A binder for this site faces a mixed surface: a largely helical patch where acidic side chains lie beside an exposed tryptophan and other nonpolar groups. Covering the nonpolar parts can pay well, but stripping water from the charges is costly unless they get new partners. The target is eukaryotic translation initiation factor 4 gamma 1 from Takifugu, possibly just one domain of it, and the binder is a 72-residue minibinder. All structures here are computer models, and every outcome is predicted from them, not measured.

Target: MIRCVPGLYSGVKRVFVLSGGVYSLRTTELLQRVSLLKRYIEDDQKQLVVLNVVQQLVVHMDQPDGLLRMFFDVLLDEEVIQDETFFKWRSSTVAVTSVSNFFTWLQEANRPIK

Starting binder: MEIIASEIVEKNGIKFLLELSKIKEKDSYLQSVYKVKDNGTFELLNEAENKNKKRANRKVIRFLNDYVAELQ

In silico complex, binder last:
Amino acid sequence: MIRCVPGLYSGVKRVFVLSGGVYSLRTTELLQRVSLLKRYIEDDQKQLVVLNVVQQLVVHMDQPDGLLRMFFDVLLDEEVIQDETFFKWRSSTVAVTSVSNFFTWLQEANRPIK
Amino acid sequence: MEIIASEIVEKNGIKFLLELSKIKEKDSYLQSVYKVKDNGTFELLNEAENKNKKRANRKVIRFLNDYVAELQ
């Protein structure tokens, strides 16, 4: 069991909005908090905690279509979470089909272009 | 602008051209993906410019994989 860092769960939850009974990601809110997240989660253990918290929240929100994938895209693009940490998370968790395409392209994108 | 790498990849029987170019005046990279048509011409599907070539490549590979997945 990974100990949740104080304030992280509630802070991450704030970037979601409920509309019409379905949760979605407020991408602009997440982007505004990127620099704070980067200062908070600077090692792979804290990065793994964030990925677990996001997954738990998405499960709690009844797994809206594409929500986990969209969050992962932002975390990767803004360098909040490192490539290696995403793969470490995948190997240490139960398979999550909603992000299987994310891992397929990330693995391909890390291949050098000849 | 100078092409510095290219590669043909095949997904679901469709050939795609990945092309990486250097834009010297901006000190940046342009990654492009084209669909290779049967008549030998190329149709531009997407491109991404970034100072970091890994980031430009990521955006285009993500697009291509989503594009191919949607065809199924």

The starting design is the current lead until a variant beats it. It meets the target mainly through a helix, where binder Ile61 and Arg58 rest against target Trp105 and Ala109, and binder Arg62 pairs with target Asp73 and Asp77. Its first strand adds salt bridges from Glu7 to target Arg111 and from Lys11 to target Glu108.

With E7L, computed binding goes down. Leucine cannot replace the salt bridge between the binder's strand and target Arg111, and the model no longer places the binder reliably. Losing that charge pair is a plausible cause.

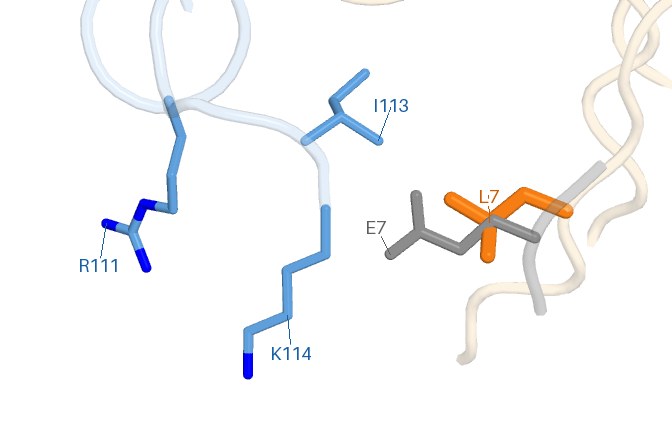
E7L near target Arg111, Ile113 and Lys114, with the old side chain gray, the new one orange and target residues blue. Only one of the repeated predictions is pictured each time, with dashes for its possible hydrogen bonds; the text goes by what most predictions agree on, which may be fewer bonds.

E7F/R62P is also a predicted loss, with no dependable docking arrangement. Phenylalanine removes the same strand charge, while proline takes away binder Arg62's salt bridges to target Asp73 and Asp77 and its contact with Trp105. Proline also lacks the backbone NH a helix needs, so either mutation could be responsible.

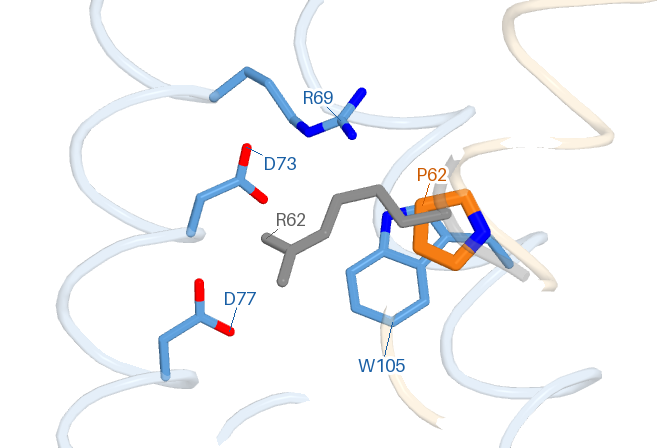
R62P near target Arg69, Asp73, Asp77 and Trp105, with the variant laid onto the earlier pose.

E7N/I61Q is less likely to bind, by the model, and its placement is uncertain. Asparagine keeps binder position 7 polar but uncharged. Glutamine puts an amide where Ile61 lay against target Trp105, Glu108 and Ala109, probably a poor trade on a mostly nonpolar patch, though the two effects cannot be separated.

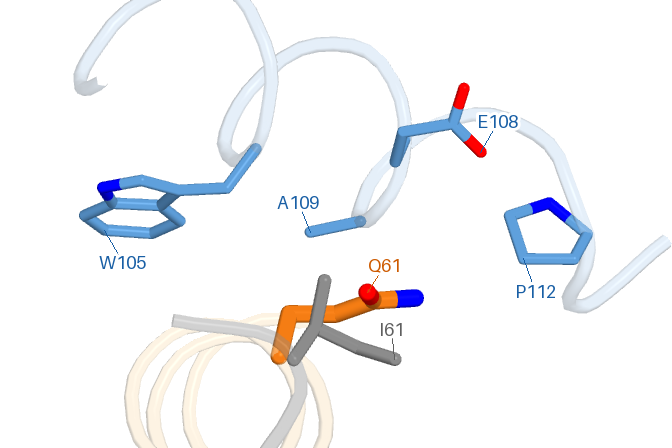
I61Q near target Trp105, Glu108, Ala109 and Pro112.

For D66G, the predicted effect is positive. Binder Asp66, on the helix, formed a salt bridge with target Arg69, whereas glycine makes no lasting contact. The contacts don't explain the gain, although exposed salt bridges often contribute little because water competes for both partners. This variant becomes the current lead.

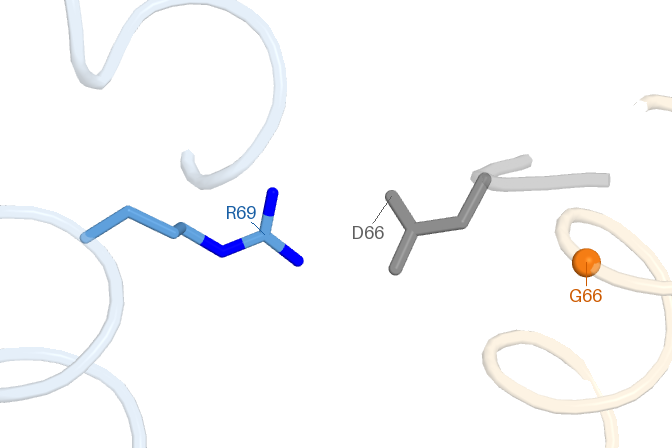
D66G near target Arg69.

R58F/I61F is a better predicted binder. Binder Arg58 had a salt bridge to target Asp83 and hydrogen bonds to Asn110 and the Trp105 backbone, while lying along Trp105, Leu106 and Ala109. Phe58 gives up the polar bonds, keeps that nonpolar contact and extends it to target Leu76. One helical turn away, Phe61 covers the same target residues as Ile61 did.

Nearby, binder Lys54 gains a salt bridge to target Glu84, and binder Arg55 loses its bridge to Glu79. The likely benefit is better burial of the surface around the tryptophan, but neither ring can take the credit alone. Both are carried forward.

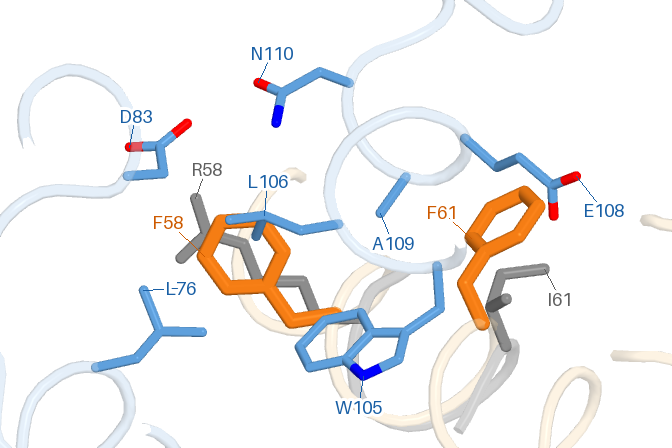
R58F/I61F among target Leu76, Asp83, Trp105, Leu106, Glu108, Ala109 and Asn110.

K54F/F58H brings a large predicted loss, and the model cannot settle on a complex. On the binder helix, Lys54 had paired with target Asp83 and Glu84, which phenylalanine cannot do. Histidine keeps a ring at 58, but a smaller, more polar one that probably suits the target's leucines less well.

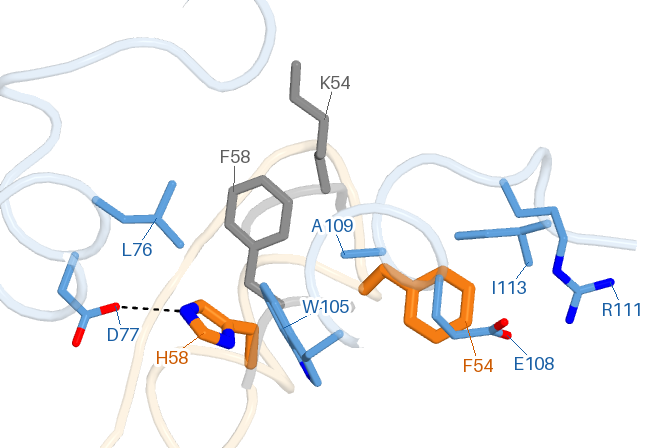
K54F/F58H with target Leu76, Asp77, Trp105, Glu108, Ala109, Arg111 and Ile113.

Computed binding goes down sharply with Q31L/K54T, again without a trustworthy pose. Binder Gln31, on the third strand, only grazed target Ile113, while threonine at 54 is short and neutral and cannot reproduce lysine's salt bridges. Two losses that share the removal of Lys54 suggest its charge matters, although each includes another mutation.

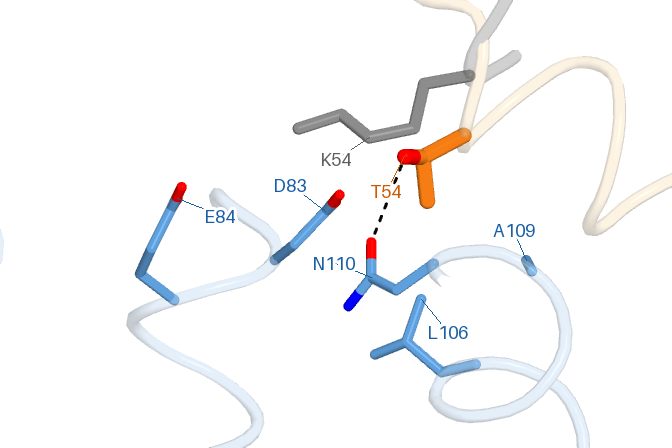
K54T near target Asp83, Glu84, Leu106, Ala109 and Asn110.

The predicted effect of K53E/N65H is negative. Binder position 53 has no persistent target contact with either charge, and His65 leans on target Trp105 as Asn65 did. The differences lie elsewhere along the helix: Lys54 swaps its salt bridge with target Asp83 for a hydrogen bond to Asn110, and Phe58 loses touch with target Asp83 and Ala109. Adding negative charge near an acidic surface may also hurt.

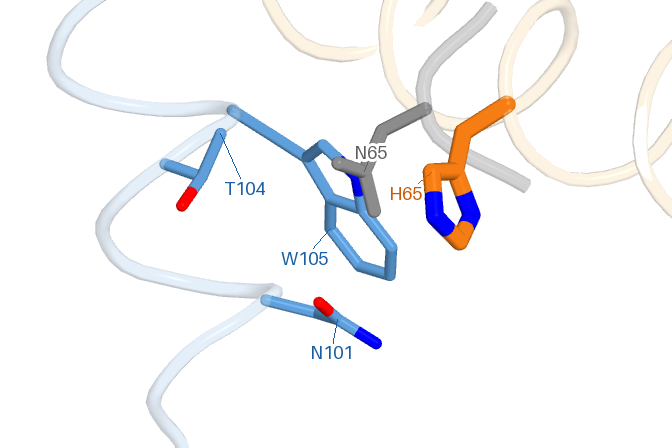
N65H near target Asn101, Thr104 and Trp105.

A5P/R62I is a much poorer predicted binder, with no reliable placement. Binder Ala5 touched target Ile113, and proline there could disrupt the first strand. Isoleucine at 62 is nonpolar enough for target Trp105 but offers nothing to Asp73 and Asp77, the arginine's charge partners.

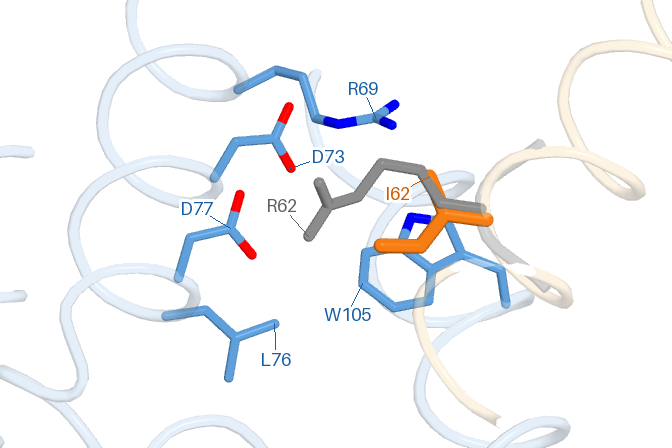
R62I near target Arg69, Asp73, Leu76, Asp77 and Trp105, with the variant laid onto the earlier pose.

With N57R/N65G, computed binding goes up. Binder Asn57 hydrogen-bonded to the backbone of target Ala109. Arginine keeps that bond, adds the Glu108 backbone and reaches Ile113. Carbonyls near the end of a helix are often free to accept hydrogen bonds, which may be why a long, positive donor suits this spot. Gly65 retains only a faint contact with target Trp105.

The binder also shifts: Lys53 meets target Ile113 and Lys54 bonds to Asn110, while the salt bridges from Lys11 to target Glu108 and from Lys54 to Asp83 disappear. Either mutation could drive the gain, and both enter the current lead.

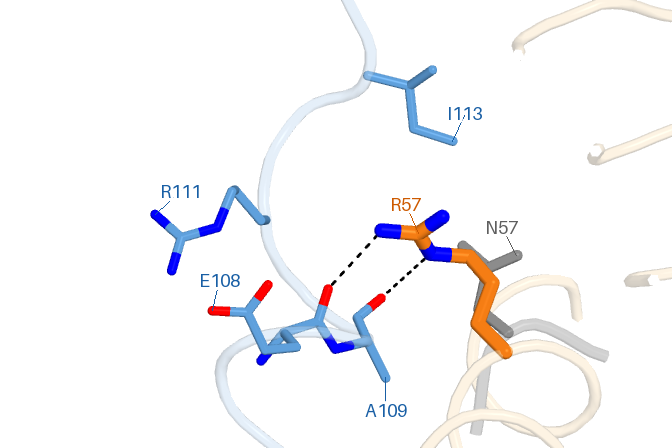
N57R beside target Glu108, Ala109, Arg111 and Ile113.

K11N is far less likely to bind, by the model. In the shifted pose, neither lysine nor asparagine at this strand position holds a contact with the target. Binder Lys54 does lose its salt bridge to target Glu84, but that hardly explains so large a drop. Longer-range electrostatics or an effect on the binder's fold are possibilities.

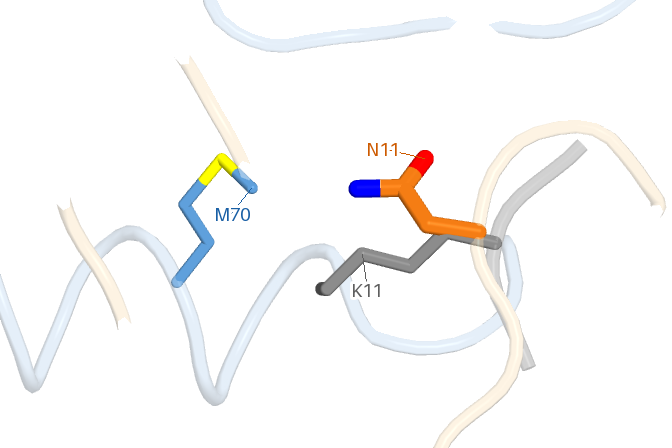
K11N with target Met70, the old binder laid onto the new pose.

E7D/G66D gives a predicted gain and becomes the current lead. Binder position 7 stays acidic and is now away from the interface with either residue. Asp66 restores the salt bridge to target Arg69, and binder Arg62 now lies against that same arginine, so the aspartate may ease the repulsion between them. Binder Arg57 also adds a bond to the target Arg111 backbone. Since removing Asp66 was favorable earlier, either its value depends on the surroundings or E7D supplies the gain.

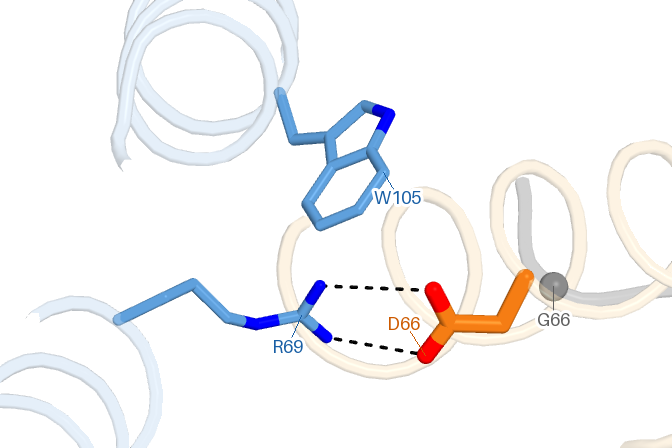
G66D near target Arg69 and Trp105.

For F61I/G65M, the predicted effect is strongly negative. Binder Ile61 still touches target Glu108 and Ala109 but loses the phenylalanine's contact with Trp105. Met65 reaches the tryptophan instead, while binder Lys53 and Lys54 come away from target Ile113 and Asn110. Even a restored salt bridge from Lys54 to target Asp83 does not compensate. This supports a ring at 61, though added bulk at 65 could also be the problem.

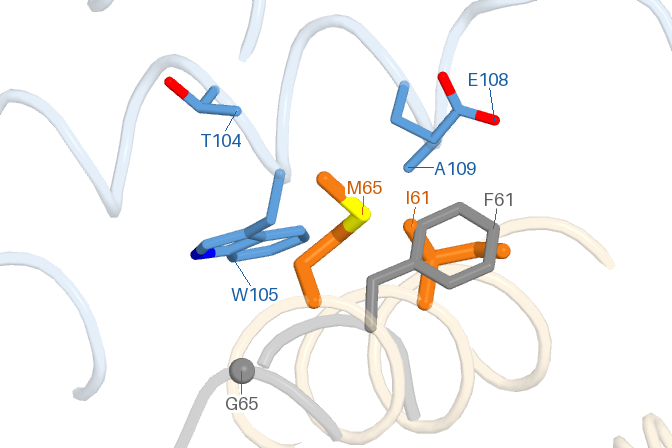
F61I/G65M near target Thr104, Trp105, Glu108 and Ala109.

K54R/R55Q is a poorer predicted binder. Arg54 keeps the hydrogen bond to target Asn110 and picks up a salt bridge to Asp83. However, binder Arg55 was already pairing with Asp83 while resting against target Leu76, and glutamine only brushes that area. Binder Arg57 also loses its bond to the target Arg111 backbone, and Phe58 slips off target Phe102. Handing the salt bridge to a neighbor apparently fails to preserve the surrounding fit.

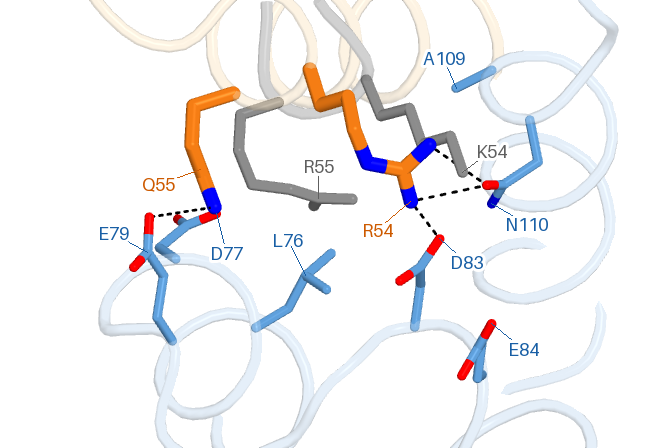
K54R/R55Q among target Leu76, Asp77, Glu79, Asp83, Glu84, Ala109 and Asn110.

A5R/R57L produces a steep predicted loss. On the binder's strand, Arg5 only skims target Ile113 and Lys114. Leu57 still touches target Ala109, but it no longer reaches Ile113, and its side chain cannot hydrogen-bond to the backbone of Glu108, Ala109 or Arg111. Losing those bonds is the likelier cause, though the mutations are not tested separately.

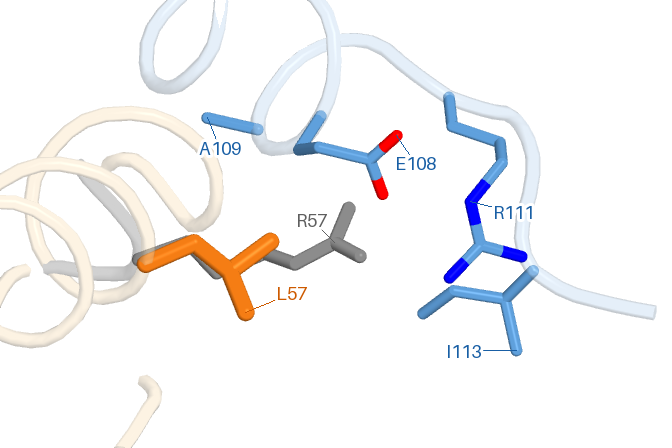
R57L beside target Glu108, Ala109, Arg111 and Ile113.

Computed binding goes down heavily with K59R/R62Y, and the binder's position becomes uncertain. K59R keeps the charge at a helix position that only grazed target Asp77. Tyrosine at 62 could in principle lie against target Trp105, but it cannot form salt bridges with Asp73 and Asp77. Like proline and isoleucine, it removes a positive charge from between those acids, a likely common cause.

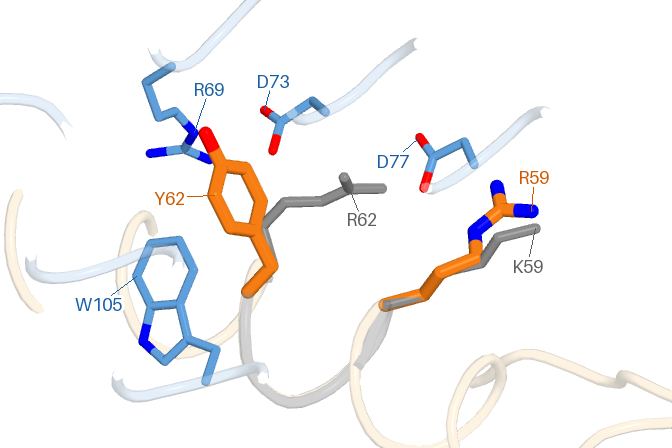
K59R/R62Y near target Arg69, Asp73, Asp77 and Trp105, with the variant laid onto the earlier pose.

The best design overall is the one reached with E7D/G66D. It differs from the start by E7D/N57R/R58F/I61F/N65G, with Asp66 back in place. It is a far better predicted binder than the starting design, and its interface is modelled with confidence.

Final binder: MEIIASDIVEKNGIKFLLELSKIKEKDSYLQSVYKVKDNGTFELLNEAENKNKKRARFKVFRFLGDYVAELQ

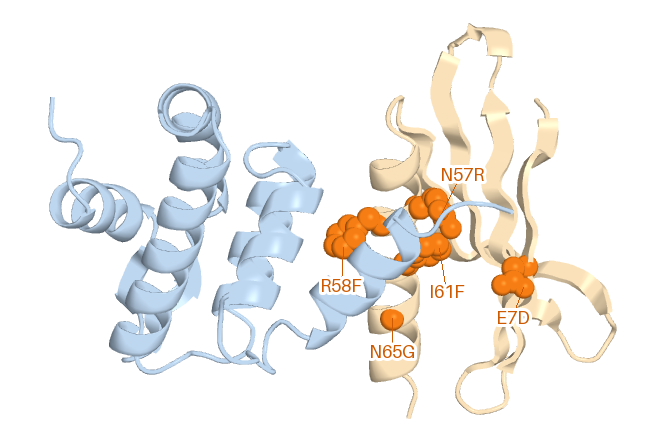
The final complex, with the target pale blue, the binder pale orange and side chains that differ from the start as orange spheres.

For this target, the predictions favor a helix with an aromatic center and long, positive side chains around it. Binder Phe58 covers target Leu76, Phe102, Trp105 and Leu106, while Phe61 covers Trp105, Glu108 and Ala109. Binder position 62 favors arginine, to pair with target Asp73 and Asp77, and so does 57, to bond to the backbone of target Glu108, Ala109 and Arg111. At the edge, binder Lys54 bonds to target Asn110, Arg55 pairs with Asp83, and Lys53 rests against Ile113. An aspartate at binder position 66 can pair with target Arg69, though its benefit is less certain.

The predictions argue against smaller or more polar residues at binder positions 58 and 61, neutral ones at 54, 55, 57 and 62, and proline in the helix or strand. Extra bulk at 65 is also suspect. Most of these inferences rest on paired mutations. Single mutations add that binder position 7 prefers its acid to leucine in the starting pose, and that Lys11 is worth keeping even when it makes no direct contact.